The starting design was a 113-residue nanobody that sat with all three CDR loops against a putative quinol monooxygenase from Actinomycetes, possibly a single domain of that protein. All structures and outcomes here were computed, and none was tested by experiment. Residues are numbered sequentially along each chain, not by an antibody scheme.

Target: MSNNTDVVVVATLIPRAGKEAALEEALRAAVRGAHQEHGCRRYALHRTIRGGEGLVVIEHWDSADALAAHGKGEPFTSLAAQFEDLLAEPLRATVLASLPEGDPTLGRL

Starting nanobody: DVQLQASGGGSVQAGGSLRLSCVASQNTYNFFYMGWYRQVPGSQRERVALISVYFTEYAGSVEGRFTISRDNAKNSIYLQMNNLKPEDSAVYYCRASALRVYWGQGTQVTVSS

Predicted complex (target, then binder):
């Protein structure tokens, strides 16, 4: 009877033309900051290879409260302050609850 | 072209309740932040409640009495206002923020002592 309170976030960021490197730099700073926050299980930056575009952050937080604290914390708020300059489209973020199945490692993050 | 239509204002006695609605012209998750602001004549708009994909937040003066919520199927956010006080009387505005900021028309809330 595990209490499945952790949350996963998939966030997609599409840079303005000419802002690709600046966005990546801003995201790398946010990665380093997020790793210092309580409740951060994962905050991992990715570049889209196929099937989409832009940069993707896959996040894992101990709880909805940890995610809420991240959303108010300096790593995110400093990044968000740059969105108008760096992004071609609004940030797309989806918050997910795990549905574990099968192998306890392979069937969840 | 983003439109926000706020409604639900009215007059109530102190201690009463009202529910404000804001219908957006598109899915509310297209805006990372949405919220409610209020303004009395001669003052600046003040933030009352904020909802984002990650959290909700309230002004200290309304915490515990007001609740912001989102109904994705109706492209709407709501502000449930309980235990209203005369100092809550104001014009209330819906705000949505993504790369740009959008405001709805105000809806008047009047609380009688």
């Amino acid at each position: 009877m595990s209490n499945n309170t952790d949350v996963v976030v998939v966030a997609t960021l599409i840079p303005r033309a000419g802002k690709e490197a600046a966005l990546e730099e801003a995201l790398r700073a946010a990665v380093r900051g997020a790793h210092q926050e309580h409740g951060c299980r994962r905050y991992a930056l990715h570049r889209t290879i196929r099937g989409g575009e832009g940069l993707v952050v896959i996040e894992h937080w101990d709880s909805a409260d940890a995610l809420a604290a991240h959303g108010k914390g300096e790593p995110f708020t400093s990044l968000a302050a740059q969105f108008e300059d760096l992004l071609a489209e609004p940030l797309r973020a989806t918050v997910l609850a795990s549905l574990p199945e099968g192998d306890p490692t392979l069937g969840r993050l | 072209d983003v439109q926000l239509q706020a409604s639900g204002g009215g007059s109530v006695q102190a201690g009463g309740s009202l529910r404000l609605s804001c219908v957006a012209s598109q899915n509310t998750y297209n805006f990372f932040y949405m919220g409610w602001y209020r303004q009395v004549p001669g003052s600046q708009r003040e933030r009352v409640a904020l909802i984002s994909v990650y959290f909700t937040e309230y002004a200290g003066s309304v915490e515990g009495r007001f609740t912001i919520s989102r109904d994705n199927a109706k492209n709407s956010i709501y502000l449930q206002m309980n235990n209203l006080k005369p100092e809550d009387s104001a014009v209330y505005y819906c705000r949505a923020s993504a790369l740009r900021v959008y405001w709805g028309q105000g809806t008047q809330v009047t609380v009688s002592s």

In CDR2, the nanobody's Tyr54 lay between the target's helical residues Leu67, Gly71 and Phe76 and its strand residues Ala93 and Val95, flanked by its own Val53 and Phe55. Phe32 of CDR1 also reached the target's Phe76, while Ala98 and Leu99 of CDR3 met the target loop around Pro90. Each candidate was compared with the parent, the best design up to that point.

The first candidate had methionine in place of Val53, which touched the target's Ala93, and asparagine in place of Leu99, which rested on its Phe83, Leu87, Glu89 and Pro90. The pair was predicted to be strongly deleterious. No reliable pose emerged, perhaps because a polar amide is a poor match for that largely hydrophobic patch.

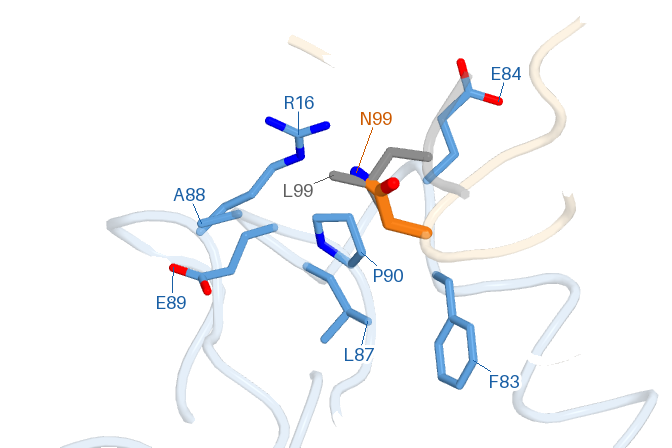
Asparagine (orange) in place of Leu99 (gray), with target residues including Phe83, Leu87 and Pro90 in blue. These views use one predicted model apiece and draw its polar contacts as dashes; the text follows the consensus of the predictions, so the two can differ.

Next came proline in place of Leu99 and methionine in place of Tyr54, whose ring touched the target's Val9, Leu67, His70, Gly71, Phe76, Ala93 and Val95. The prediction was deleterious. Met54 kept only Leu67, Gly71 and Phe76, and Pro99 met just Phe83 and Glu84. Val53 gained the target's Val95, but both new residues seemed to fill their sites less completely.

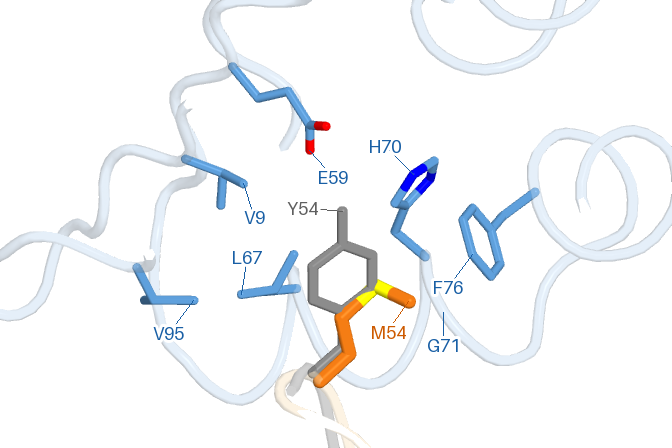
Methionine in place of Tyr54, near the target's Leu67, Gly71 and Phe76.

Phenylalanine in place of Ala98, which lay against the target's Pro90, was paired with lysine in place of neighboring Leu99. This was predicted to be highly deleterious, and the binding pose was uncertain. The ring may have been too bulky, or the charge unwelcome on a greasy surface.

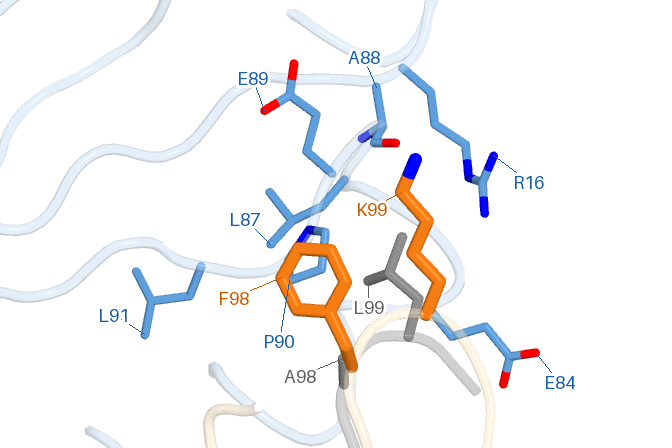
Phenylalanine at 98 and lysine at 99, laid onto the parent's pose near the target's Leu87, Glu89 and Pro90.

Another candidate put leucine in place of Val53, beside the target's Ala93, and arginine in place of Leu99, beside its Phe83 and Leu87. A strongly deleterious prediction followed, with no dependable pose. Nearby target glutamates might seem to invite arginine, but the leucine's hydrophobic packing probably mattered more.

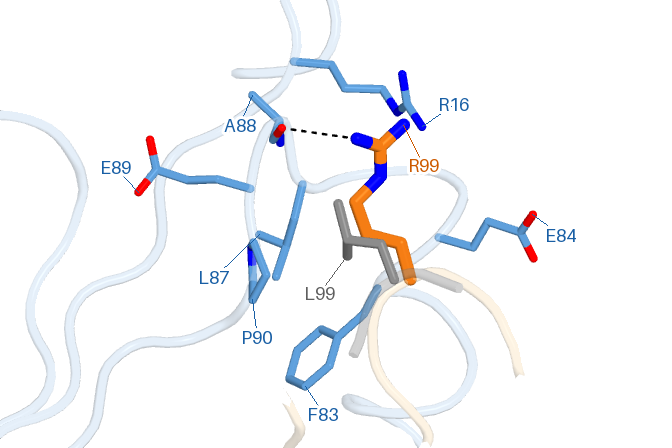
Arginine in place of Leu99, near the target's Phe83, Glu84 and Glu89.

Phenylalanine was then tried in place of both Val53, on the target's Ala93, and Tyr54, between its helix and strand. Together they were predicted to be deleterious. Phe53 held Ala93 and the nanobody's Asn30 gained a hydrogen bond to the target's Arg92, but Phe54 touched only Leu67, Gly71 and Phe76, and Leu99 lost Pro90. Adjacent rings may have shifted the fit.

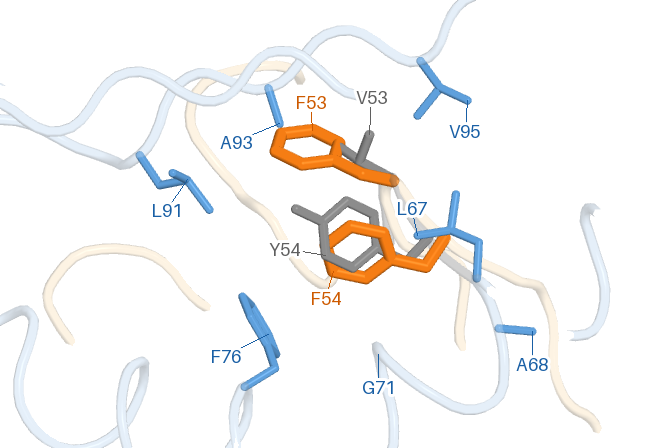
Phenylalanines in place of Val53 and Tyr54, near the target's Leu67, Phe76 and Ala93.

Phenylalanine in place of Tyr54, against the target's Leu67 and Phe76, returned with tyrosine in place of Phe55, which lay on its Ala68, Gly71 and Lys72. This combination was predicted to be beneficial and became the parent. Phe54 touched Val9, Leu67, Gly71, Phe76 and Val95, while Tyr55 kept its predecessor's partners. Moving the hydroxyl from a hydrophobic site to a more polar edge may have helped. The contrast with the previous candidate suggested that phenylalanine at 53 had been costly, tyrosine at 55 helpful, or both.

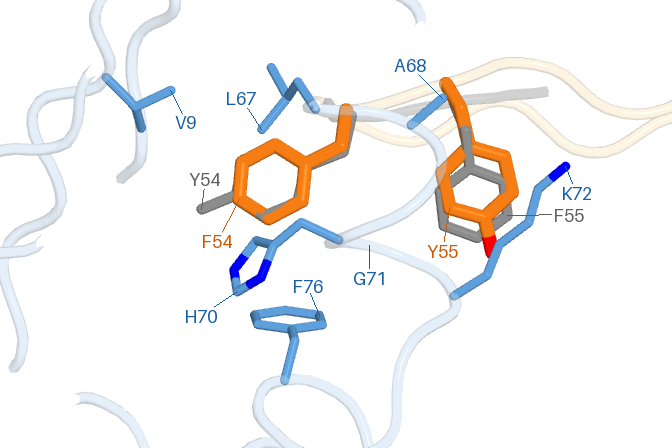
Phenylalanine at 54 and tyrosine at 55, near the target's Leu67, Gly71, Lys72 and Phe76.

On this parent, tyrosine in place of Phe32, which touched the target's Phe76 and Leu91, accompanied glycine in place of Ala98, on its Pro90. The predicted effect was neutral, so the parent stayed. Tyr32 met Phe76, Ala80 and Phe83, while Gly98 only grazed Phe83. New contacts from the nanobody's Asn30 and Tyr33 may have been offset by Val53 losing Ala93 and Phe54 losing Val9.

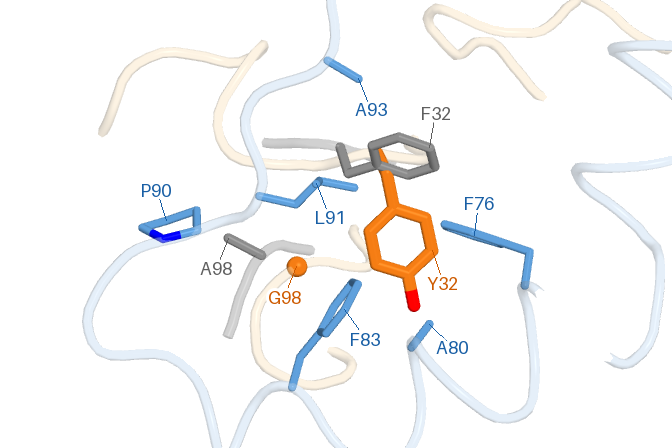
Tyrosine at 32 and glycine at 98, near the target's Phe76, Phe83 and Pro90.

Arginine in place of Asn30, which brushed the target's Pro90, came with isoleucine in place of Val53, on its Ala93. The two were predicted to be deleterious. Arg30 still only skimmed Pro90, and Ile53 added Val95 as Phe54 lost Val9. These small shifts did not clearly explain the result.

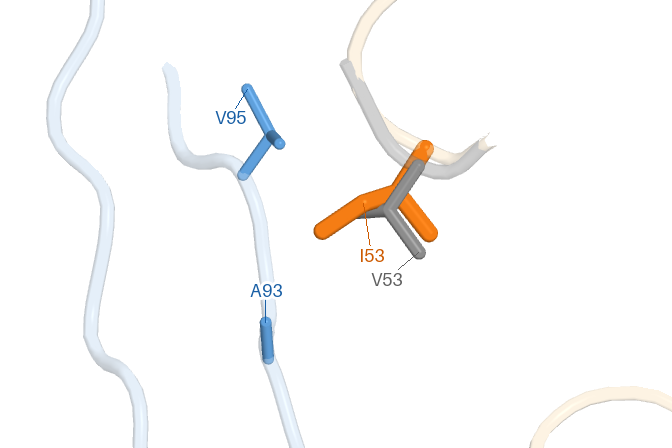
Isoleucine in place of Val53, beside the target's Ala93 and Val95.

The following candidate carried asparagine in place of Tyr29, which had no steady contact, and lysine in place of Tyr33, which grazed the target's Phe76. Predicted to be beneficial, it became the parent. Asn29 formed a backbone hydrogen bond with the target's Arg92, Asn30 also bonded to Arg92 and settled against Pro90, and Phe32 traded Leu91 for Phe83. Lys33 touched nothing consistently, and Val53 and Phe54 lost Ala93 and Val9, respectively. Shedding the tyrosines may have let CDR1 seat better.

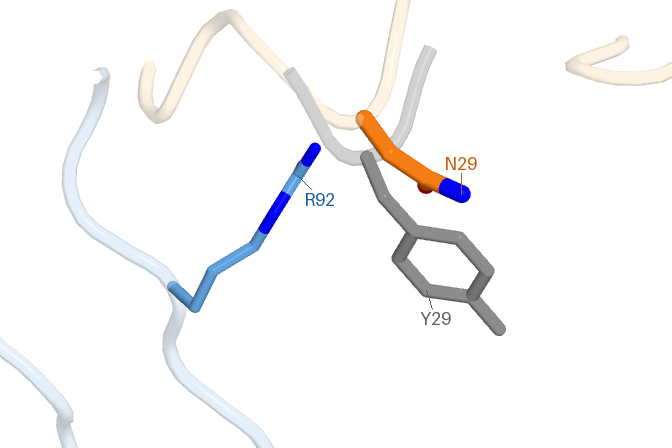
Asparagine in place of Tyr29, beside the target's Arg92.

Arginine in place of Asn30, now engaged with the target's Pro90 and Arg92, was combined with alanine in place of the noncontacting Lys33. The outcome was deleterious in the prediction. Ala33 made no steady contact, and Arg30 kept Pro90 but lost the hydrogen bond. A positive side chain is probably a poor neighbor for Arg92.

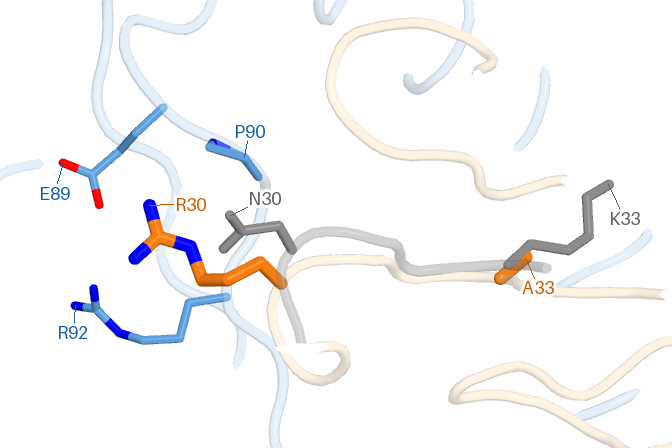
Arginine at 30 and alanine at 33, with the target's Glu89, Pro90 and Arg92.

Leucine in place of Phe54, on the target's Leu67, Gly71 and Phe76, was joined by isoleucine in place of Leu99. In this parent, Leu99 touched the target's Phe83, Glu84, Leu87, Glu89 and Pro90 and shared a backbone hydrogen bond with Glu84. The replacements were predicted to be strongly deleterious. Leu54 lost Gly71, and Ile99 kept the bond but packed only against Leu87 and Glu89. Shape evidently mattered as well as hydrophobicity.

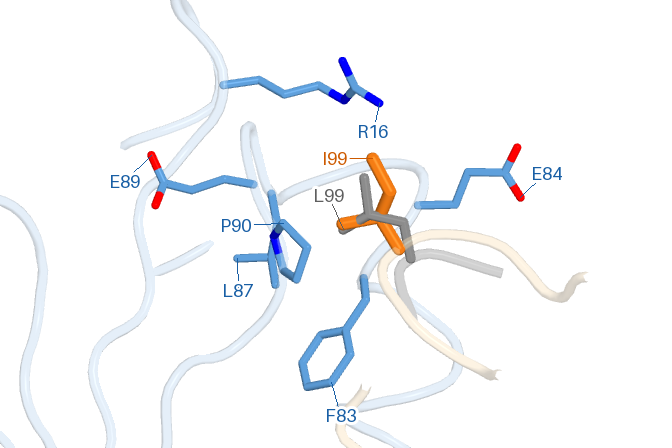
Isoleucine in place of Leu99, near the target's Phe83, Leu87 and Glu89.

Serine in place of Ala98, on the target's Pro90, and methionine in place of Leu99, on the patch around its Phe83, were predicted to be neutral and were not kept. Ser98 made only glancing contacts, and the hydrogen bonds from positions 30 and 99 disappeared. Met99 still covered Phe83, Leu87, Glu89 and Pro90, suggesting that its flexible chain could stand in for leucine.

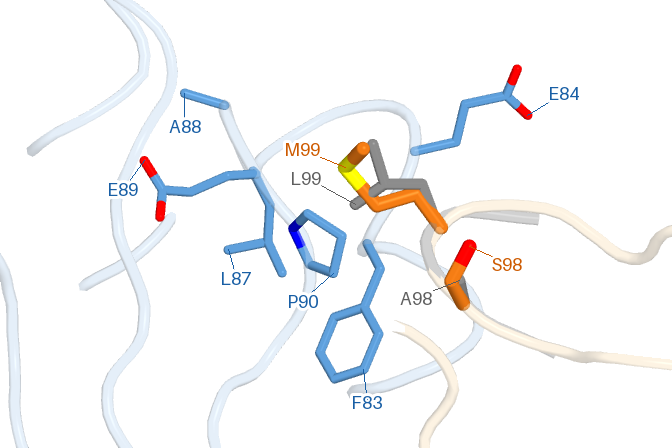
Serine at 98 and methionine at 99, near the target's Phe83, Leu87 and Pro90.

In CDR2, lysine in place of Tyr55, on the target's Ala68, Gly71 and Lys72, came with aspartate in place of Glu57, which formed a salt bridge with that Lys72. The prediction was severely deleterious and offered no trustworthy pose. The new lysine may have repelled Lys72, while the shorter acid may have struggled to reach it.

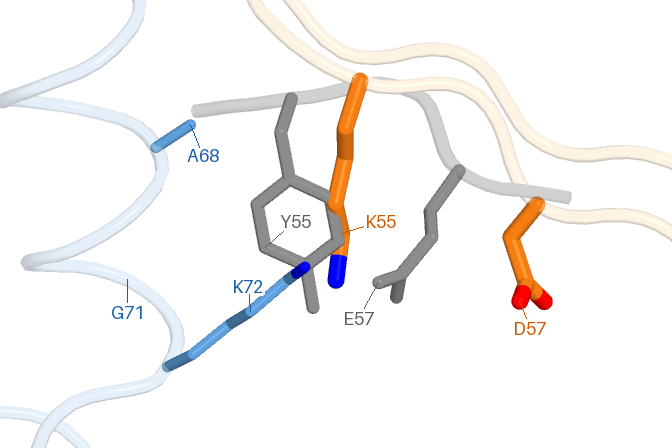
Lysine at 55 and aspartate at 57, near the target's Ala68, Gly71 and Lys72.

Leucine in place of Phe54, beside the target's Phe76, was also paired with valine in place of Leu99, beside its Phe83. This candidate was predicted to be strongly deleterious. Leu54 retained the ring's partners, but Val99 merely brushed Glu84. Asn30 lost its bond to Arg92, and the nanobody's Arg100 lost a salt bridge to Glu84. Valine was probably too short to hold CDR3 in position.

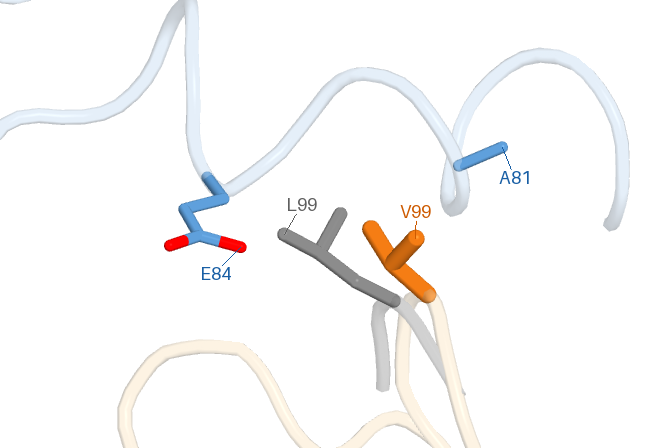
Valine in place of Leu99 near the target's Ala81 and Glu84, with the parent laid onto the new pose.

Tryptophan in place of Phe54, on the target's Leu67, Gly71 and Phe76, went with histidine in place of Arg100, the salt-bridge partner of its Glu84. A large deleterious effect was predicted. Trp54 added Leu91 and Val53 regained Ala93, but His100 swapped the salt bridge for a hydrogen bond and Leu99 lost its backbone bond. Extra packing apparently could not offset the weaker hold on Glu84, or the larger ring itself disturbed the fit.

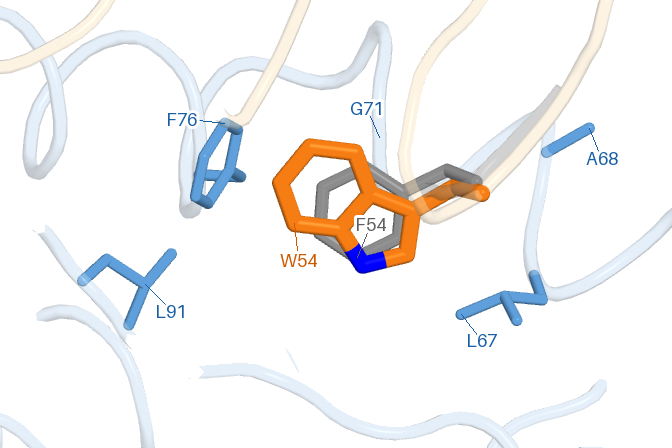
Tryptophan in place of Phe54, near the target's Leu67, Phe76 and Leu91.

Proline in place of Phe32, which covered the target's Phe76, Ala80 and Phe83, was tried with valine in place of Ala98, on its Pro90. They were predicted to be highly deleterious, leaving the pose unresolved. Proline removes a broad ring and constrains the backbone, and valine may have crowded position 98.

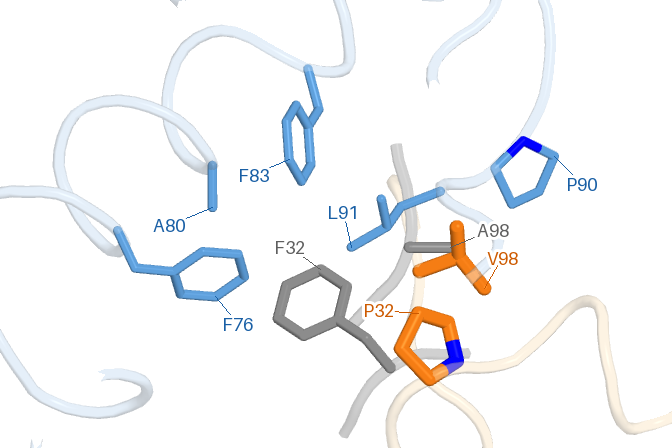
Proline at 32 and valine at 98, near the target's Phe76, Phe83 and Pro90.

Another candidate used leucine in place of Phe54 and phenylalanine in place of Tyr55, both of which lay against the target's Gly71. The predicted result was strongly deleterious. Phe55 kept the same partners, but Leu54 lost Gly71, Asn30 its Arg92 bond and Leu99 its contact with Phe83. Since the starting design already had Phe55, leucine was the likelier cause, perhaps because a flat ring lies better against glycine.

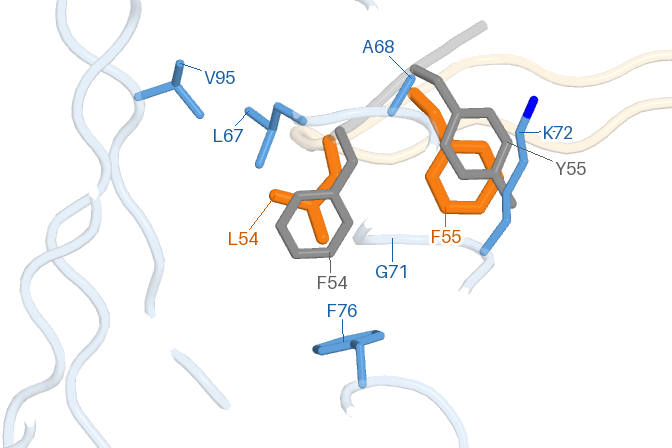
Leucine at 54 and phenylalanine at 55, near the target's Leu67, Gly71 and Phe76.

Methionine in place of Tyr55, on the target's Ala68, Gly71 and Lys72, accompanied tryptophan in place of Ala98, on its Pro90. This was predicted to be severely deleterious, with no convincing pose. Losing the flat ring at 55 or adding bulk at 98 could each account for it.

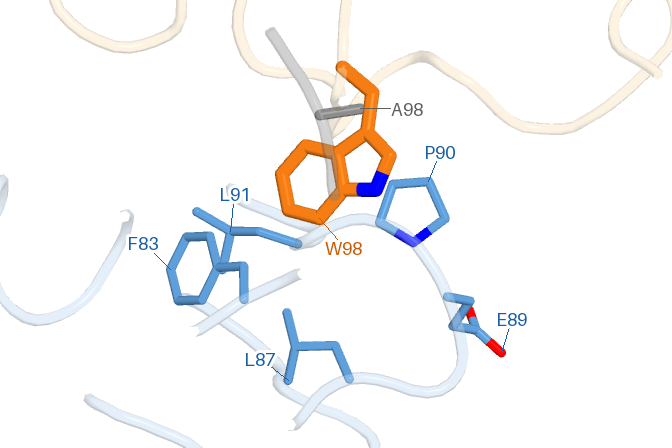
Tryptophan in place of Ala98, near the target's Phe83, Pro90 and Leu91.

Aspartate in place of Asn29, which had a backbone bond with the target's Arg92, was combined with threonine in place of Leu99, spread across its Phe83, Leu87 and Pro90. The pair was predicted to be deleterious. Asp29 only grazed Leu91 and Arg92, forming no salt bridge. Thr99 kept the Glu84 backbone bond but packed on Phe83 alone, and Phe32 regaining Leu91 apparently did not compensate.

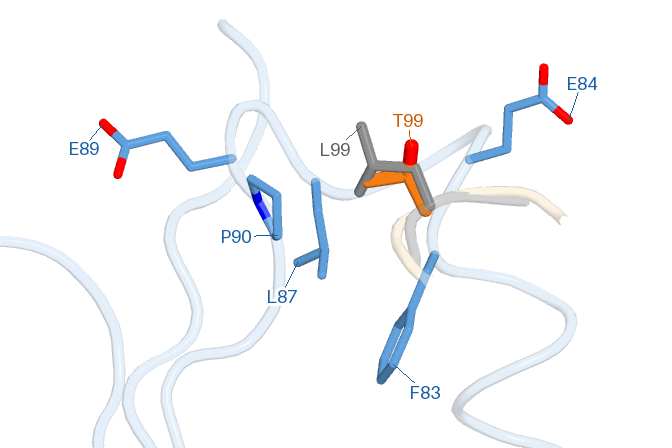
Threonine in place of Leu99, near the target's Phe83, Glu84 and Leu87.

The best design overall carried Asn29, Lys33, Phe54 and Tyr55. Its predicted interface was far better than the starting one, though modelled with only moderate confidence.

Final nanobody: DVQLQASGGGSVQAGGSLRLSCVASQNTNNFFKMGWYRQVPGSQRERVALISVFYTEYAGSVEGRFTISRDNAKNSIYLQMNNLKPEDSAVYYCRASALRVYWGQGTQVTVSS

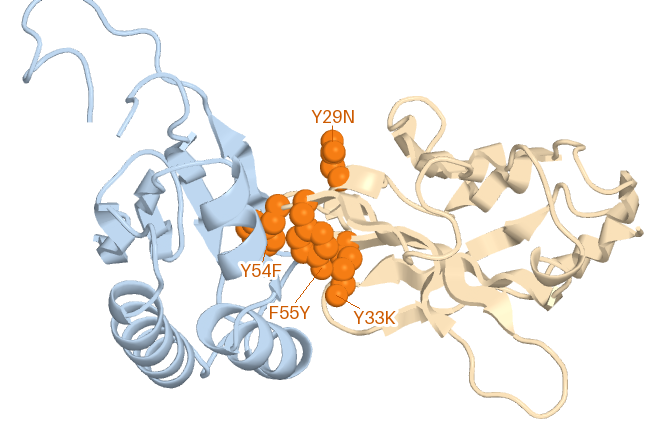
The final complex, with the target in pale blue, the nanobody in pale orange and the replaced side chains as orange spheres.

Because replacements always came in pairs, preferences at single positions remain inferences. The predictions favored aromatic rings on the target's helical surface: phenylalanine at nanobody position 54 against Leu67, Gly71 and Phe76, tyrosine at 55 along Ala68 and Lys72, and phenylalanine or tyrosine at 32 over Phe76 and Phe83. At 99 they favored leucine, with methionine tolerated, to span the target's Phe83, Leu87 and Pro90, and beside it a small residue at 98. Around this core, the preferred polar contacts were the nanobody's Asn29 and Asn30 with the target's Arg92, Glu57 with its Lys72, and Arg100 with its Glu84.

The predictions argued against anything larger than valine at 53, anything larger than serine at 98, arginine at 30, and loss of the ring at 32, 54 or 55. They also disfavored tryptophan at 54 paired with histidine at 100, and polar, charged, short or beta-branched side chains at 99.